Researcher: An arginine on one loop of the target nestles against the light chain of an antibody Fv. The target is a DUF4258 domain-containing protein from Candidatus Daviesbacteria.

Target sequence: MKIVFTDHLLTRLKQRKISRNIVKEIFNQSLENYWDNLRNRHIVIGEVLYQGKYRKVMVAYDIIEKRIEAVTIHPITETEIKHRLQSGRWNYEKSKRKES

Starting Fv: VH: QVQLVQSGAELKKPGASVKLSCKASGYTFTKYSISWVKQATGQGLEWIGEIIPAYDKAYYNEKFKGRATLTADKSTSTAYMELRSLRSEDSAVYFCARFGGRRPGIIWGTGTTVTVSS VL: DIQMTQSPSSLSASVGDRVTITCKASDHVYDDLAWYQQKPGQAPRLLISGASILATGVPSRFSGSGTGKDYTLTISSLQPEDFATYYCQQLRRPPYTFGGGTKVEIK

The predicted pose of the binder on its target:
Amino acid sequence: MKIVFTDHLLTRLKQRKISRNIVKEIFNQSLENYWDNLRNRHIVIGEVLYQGKYRKVMVAYDIIEKRIEAVTIHPITETEIKHRLQSGRWNYEKSKRKES
Amino acid sequence: QVQLVQSGAELKKPGASVKLSCKASGYTFTKYSISWVKQATGQGLEWIGEIIPAYDKAYYNEKFKGRATLTADKSTSTAYMELRSLRSEDSAVYFCARFGGRRPGIIWGTGTTVTVSS
Amino acid sequence: DIQMTQSPSSLSASVGDRVTITCKASDHVYDDLAWYQQKPGQAPRLLISGASILATGVPSRFSGSGTGKDYTLTISSLQPEDFATYYCQQLRRPPYTFGGGTKVEIK
């Protein structure tokens, strides 16, 4: 499935001096996958070099007509992931990359 | 549907305690946290904390830590907030809310008015 | 803690006017932002979630936009029923702080 980037995400990547390849690497890894009930979006997590530190980074995305549209990227901690799951904001989900 | 129904108005004296209830219906109570929010008369909204019923785990705004206690009873699908050592500035409407769920994503309770007067 | 600075604190407008309310966060909230309408004696009503997602049953004259730290609620053509106080709330991380509110009054 082809990955496209929103204008919002492209602007954000430029501001933070983050390569588009980081987003693609996160999708290739697909270490953790969630559904965000508040944002009605899919979440994929990889572990990548992000702003000088090796850490977990999430990408929020939509699936539109067999395309993955990446919308946001930011780092996330294990504590934040745990809270999102325990509070019910996120649910476990299978990777959507493989289903394309 | 999904509803959060709160207990009735309370009139209290300074130094007393109050325990407010928030009964949830229309969804699986243990799947989502419930937050509590204060609104003093003519004032804005202030997040007090949340309770995660499945884990009996509460998170508090530091401002309210030590005076507020958030609990949940899974058998009755009811969240509770106890506020101790009441002062006149605790006079407010207190809402419960579910901010991070699904269908619908954000739900507010009916509100409970607490009046603290000497 | 993430502080939410909402402006203006109040405004007067006529029916049919375009109204713009802003919220600025002290740290990035990554579109984890909700907008509410509240009338006296009522619970807040959800207008917008996820910075830009219109809630079910909310008229299309309401819209949300913004990025990072800066968010805007727009009412494209103010109606008589829109006189209320409006709040933003960040849902990025606890404490889930609110803006100070914007009271919209009819001129």

Modeller: That is R39, which meets L:Y30, L:D32 and L:I53. H: and L: mark the binder's heavy and light chains, unprefixed residues are the target's, and numbering is sequential along each chain. Every structure and binding outcome here is a prediction from modelled complexes, not a measurement.

Researcher: What happens with H:Y32L and L:L91Y?

Modeller: H:Y32 rests on G88, while L:L91 lies against L38 and hydrogen-bonds to R89 through its backbone. The variant underperforms in silico. G88 stays covered and the new tyrosine touches L38 and R89, but the backbone bond disappears, perhaps because the ring is too bulky.

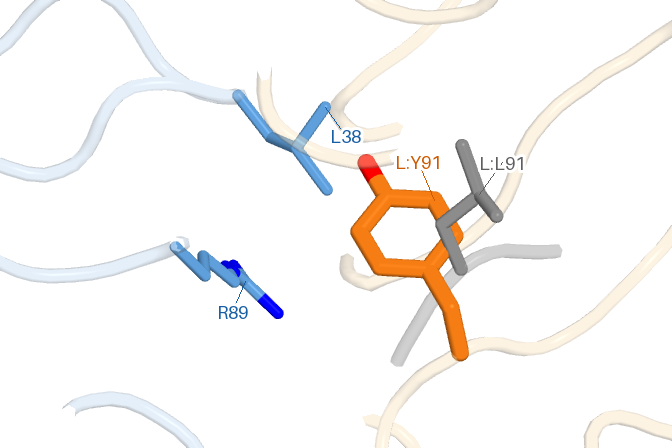
L:L91Y beside target L38 and R89, with the old side chain gray, the new one orange and target residues blue. Dashes in these pictures mark polar contacts in a single prediction; only those that persist from model to model count as bonds in the text.

Researcher: And H:G101L with L:Y96N?

Modeller: The original residues only graze N37 and H83, respectively. The pair is predicted to be deleterious. Neither replacement holds a contact, and H:I106 leaves L38, although H:F99 reaches it. Replacing a flexible glycine may reshape CDR-H3.

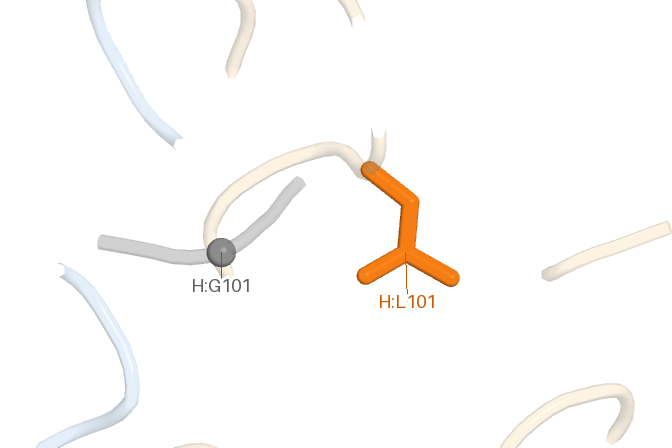
H:G101L, with the old binder overlaid on the new pose and no target residue near enough to draw.

Researcher: How about H:Y55K and L:I53N?

Modeller: H:Y55 leans on Q86, and L:I53 on R39. This variant outperforms in silico and becomes the parent sequence. The lysine still meets Q86, while the asparagine hydrogen-bonds to the backbone of R39 and N40. H:F99 also gains L38, and H:G100 bonds to N37. An amide plausibly suits exposed backbone better than isoleucine does, though the two mutations are not separated.

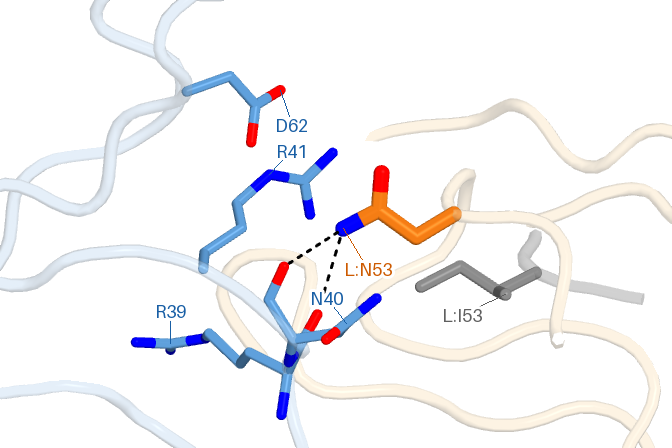
L:I53N with target R39, N40, R41 and D62.

Researcher: What do L:D32S and L:G50L do?

Modeller: L:D32 forms salt bridges with R39 and R89, and the backbone of L:G50 bonds to R41. The variant underperforms badly in silico, with no reliable binding arrangement. Serine removes the charge facing those arginines, and leucine may crowd the glycine's spot. Either could be responsible.

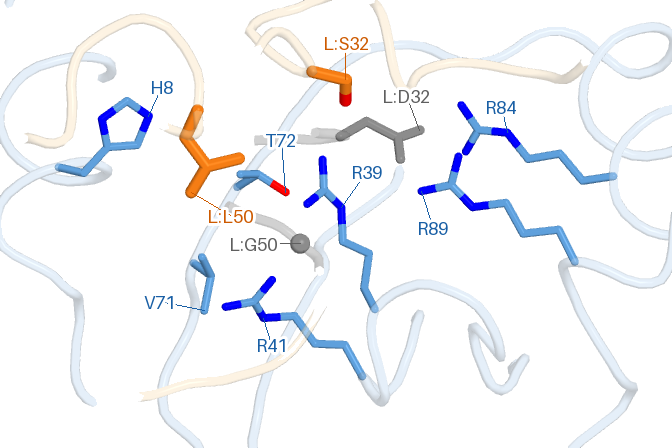
L:D32S and L:G50L amid target residues including R39, R41, R84 and R89.

Researcher: Take H:I106L with L:N53G.

Modeller: H:I106 contacts L38, and L:N53 bonds to the backbone of R39 and N40. These mutations are predicted to be strongly deleterious, and the complex cannot be placed with confidence. Glycine has no amide side chain to make those bonds, though leucine's different branching could also matter.

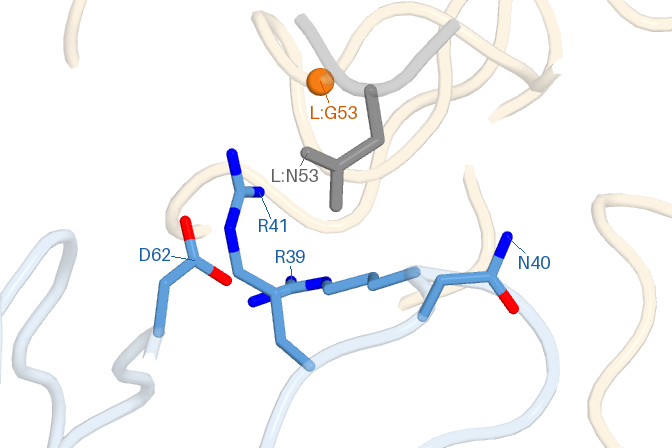
L:N53G near target R39, N40, R41 and D62.

Researcher: What if L:L91Y is paired with H:R102T?

Modeller: L:L91 holds L38 and R89, while H:R102 brushes W35, N37 and N91. In silico, the variant falls far below the parent sequence. The binder shifts: threonine reaches R84 and R89, tyrosine only skims L38 and R39, and H:Y32 and H:S33 release G88 and S87. Both variants with this tyrosine lose its position's backbone bond to R89, suggesting that leucine fits better.

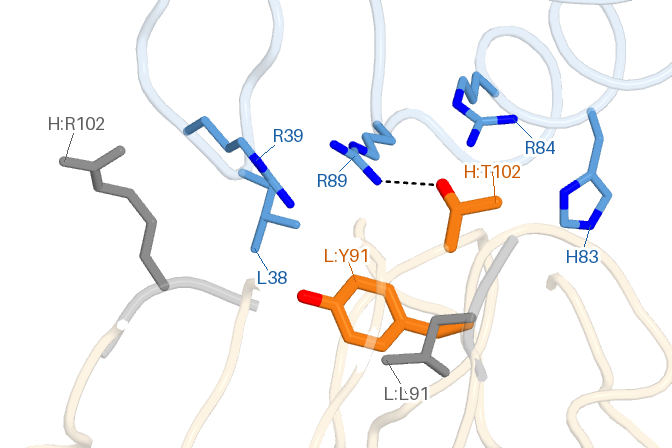
H:R102T and L:L91Y near target L38, R39, H83, R84 and R89, with the old binder overlaid on the new pose.

Researcher: What about L:S49Q and L:G50S?

Modeller: Framework residue L:S49 lightly touches L38, R39 and N40, and L:G50 bonds to R41. The pair is predicted to be neutral, so the parent sequence stands. Both new residues bond to the backbone of L38, but the R41 bond goes, as do the contacts of H:F99 and H:G100. Gains and losses seem to cancel, and a small side chain apparently fits at L:50.

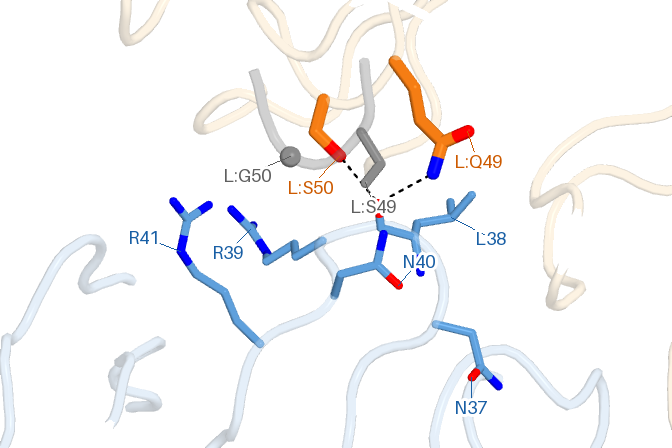
L:S49Q and L:G50S along target N37, L38, R39, N40 and R41.

Researcher: How do L:H28D and L:R92Y fare?

Modeller: L:H28 has no lasting contact. L:R92 pairs with E80 and bonds to R84 through its backbone, but puts positive charge beside that arginine. The variant is predicted to be beneficial, and both mutations enter the parent sequence. The aspartate forms salt bridges with R12 and R16. The tyrosine lies against H74 and keeps the backbone bond, while L:R93 takes over E80. Better charge matching at both spots is a likely reason.

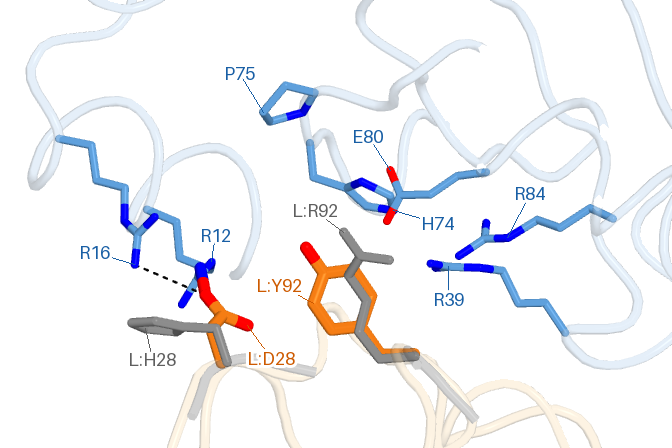
L:R92Y and L:H28D with target residues including R12, R16, H74, E80 and R84.

Researcher: And L:S49D with L:S52N?

Modeller: L:S49 sits at the fringe of L38, R39 and N40, and L:S52 hydrogen-bonds to R41. Together the mutations are predicted to be highly deleterious. Neither new residue engages the target steadily, and L:Y30 loses its backbone bond to R39. Even on this basic surface, an added acid probably needs a partner within reach, and asparagine may not match serine's geometry.

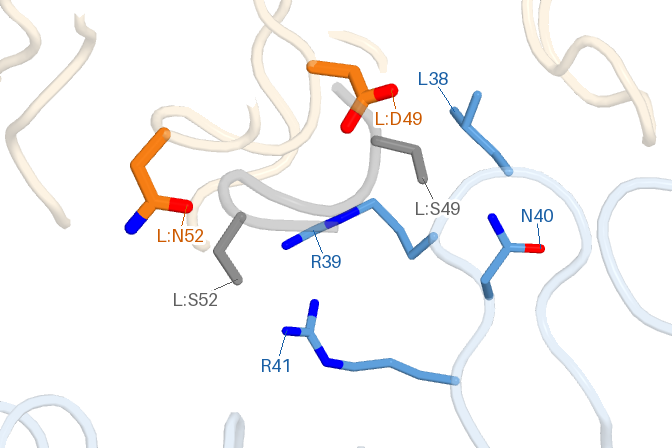
L:S49D and L:S52N beside target L38, R39, N40 and R41.

Researcher: What comes of H:R102S and L:D31Q?

Modeller: H:R102 now rests on W35, while L:D31 grazes R39, V71 and T72. The variant outperforms the parent sequence in silico and replaces it. Serine just brushes N37, glutamine adds a faint touch on H8, and framework L:S65 gains a hydrogen bond to H8. These modest changes do not clearly explain the improvement.

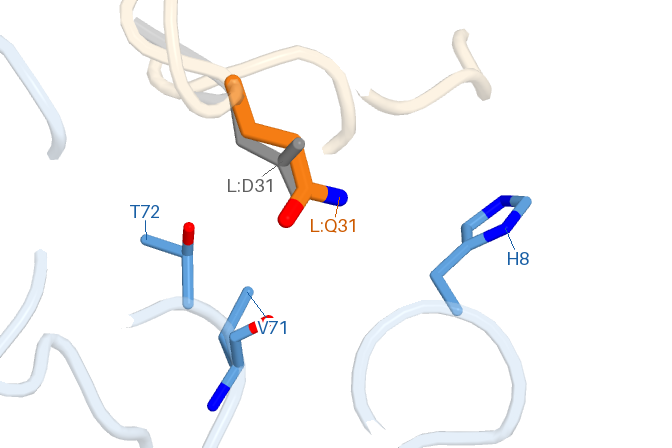
L:D31Q near target H8, V71 and T72.

Researcher: Consider H:S33A with L:D32E.

Modeller: H:S33 lies against S87, and their backbones hydrogen-bond. L:D32 pairs with R39 and R89. This variant underperforms by a wide margin in silico. Alanine preserves the S87 contacts. Glutamate keeps both salt bridges and adds R84, but nears the like-charged D36, while L:G50 and L:S52 lose R41. The longer acid may nudge the light chain out of position.

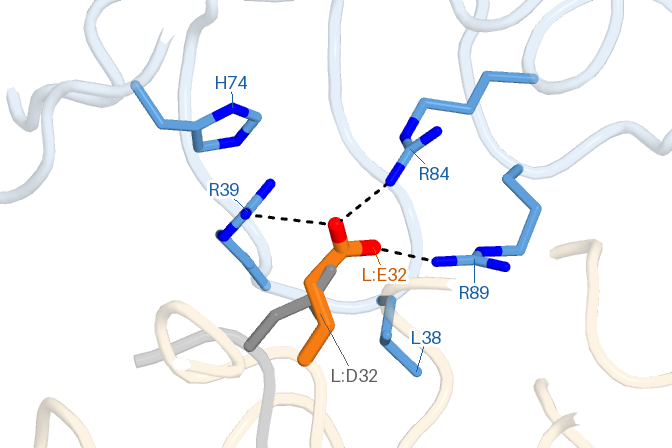
L:D32E with target L38, R39, H74, R84 and R89.

Researcher: What about L:Y30Q and L:R93N?

Modeller: L:Y30 rests on H74 with its backbone bonded to R39, and L:R93 forms a salt bridge with E80. The predicted effect is strongly deleterious. The binder moves, with glutamine bonding to R12 and still touching H74, and asparagine bonding to E80 and R84. These neutral bonds apparently cannot make up for the lost salt bridge and weaker grip on R39.

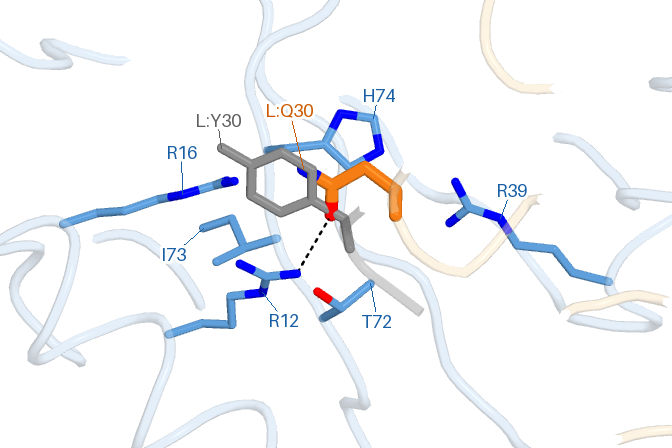
L:Y30Q among target R12, R16, R39, T72, I73 and H74.

Researcher: And H:S33G with L:Y92F?

Modeller: H:S33 holds S87, while L:Y92 meets H74 and bonds to R84 through its backbone. In silico the variant is level with the parent sequence, which stays. Glycine gives up the packing on S87 but keeps the backbone bond, and phenylalanine reproduces tyrosine's contacts. Neither hydroxyl seems essential.

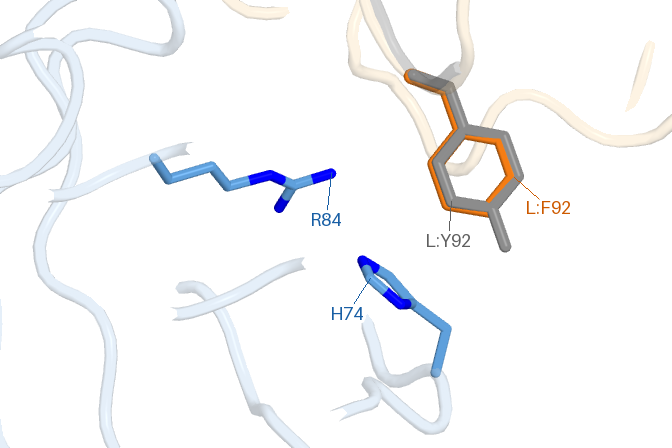
L:Y92F with target H74 and R84.

Researcher: How does H:K55L do with L:Y30L?

Modeller: H:K55 contacts Q86, and L:Y30 engages R39 and H74. The variant markedly underperforms in silico. Both leucines retain those contacts, yet H:I52 slips off S87, and L:G50 and L:S52 lose R41. The local contacts do not explain this, though a subtle change in seating might.

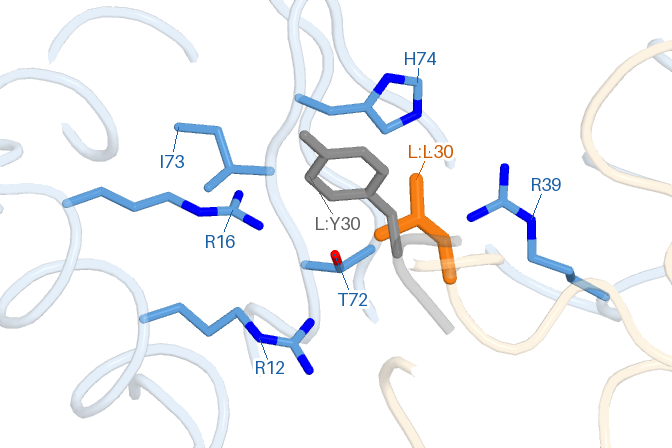
L:Y30L beside target R12, R16, R39, T72, I73 and H74.

Researcher: What happens with H:Y32E and L:G50K?

Modeller: H:Y32 covers G88, and L:G50 bonds to R41. The pair is predicted to be severely deleterious, leaving no dependable pose. Lysine brings bulk and positive charge toward an arginine-rich patch, which fits with serine being tolerated at L:50 while the leucine variant fares poorly. Losing the ring over G88 may contribute too.

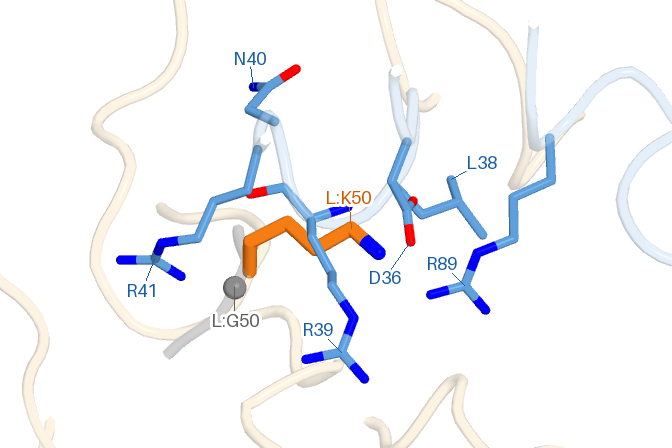
L:G50K near target residues including D36, R39, R41 and R89, with the variant overlaid on the earlier design's pose.

Researcher: And L:Y30F with L:D32E?

Modeller: L:Y30 contacts R39 and H74, and L:D32 bridges R39 and R89. The variant underperforms in silico. Phenylalanine keeps tyrosine's contacts and adds R16 and T72. Glutamate again reaches R84 but approaches D36, and L:G50 and L:S52 again lose R41. The repeat points toward the longer acid, although those R41 bonds also vanish with leucine at L:30.

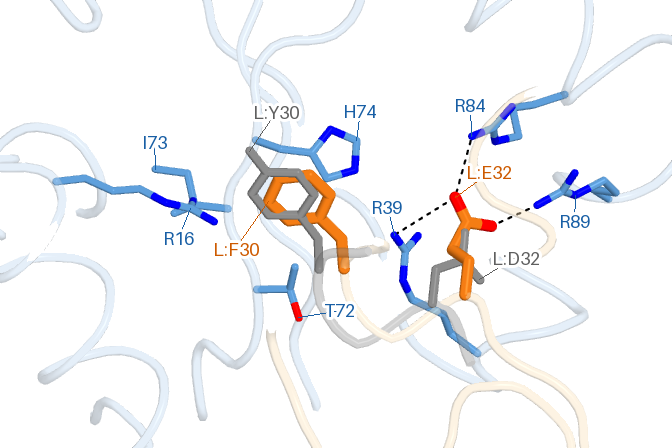
L:Y30F and L:D32E with target residues including R16, R39, H74, R84 and R89.

Researcher: Which design comes out best overall?

Modeller: The one carrying H:Y55K, H:R102S, L:H28D, L:D31Q, L:I53N and L:R92Y. It far outperforms the starting Fv in silico, with a confidently modelled interface.

Final Fv: VH: QVQLVQSGAELKKPGASVKLSCKASGYTFTKYSISWVKQATGQGLEWIGEIIPAKDKAYYNEKFKGRATLTADKSTSTAYMELRSLRSEDSAVYFCARFGGSRPGIIWGTGTTVTVSS VL: DIQMTQSPSSLSASVGDRVTITCKASDDVYQDLAWYQQKPGQAPRLLISGASNLATGVPSRFSGSGTGKDYTLTISSLQPEDFATYYCQQLYRPPYTFGGGTKVEIK

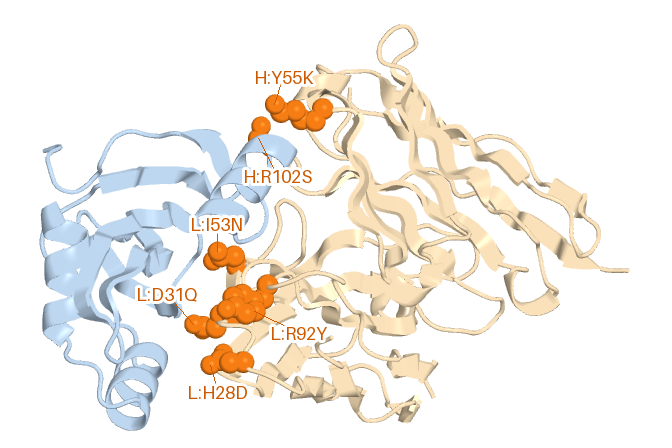
The whole final complex, with the target pale blue, the binder pale orange and side chains that differ from the start as orange spheres.

Researcher: So what does this target want from a binder?

Modeller: The predictions favor well-placed acids facing its arginines: aspartate at L:32 for R39 and R89, and at L:28 for R12. Positive charge suits L:93, opposite E80. Along R39 to R41 they favor compact residues, with glycine or serine at L:50, serine at L:52 and asparagine at L:53.

Around H74, they favor tyrosine at L:30 and either tyrosine or phenylalanine at L:92. Hydrophobic L:L91, H:F99 and H:I106 cover L38, while H:Y32, H:I52 and the backbone at H:33 hold the stretch from Q86 to G88.

They disfavor variants with bulk at L:50, tyrosine at L:91, glutamate at L:32 or no side chain at L:53. Since mutations come in pairs, these individual preferences remain inferences. Overall, the predictions favor adding contacts only where the existing hold on R39, R41 and R89 survives.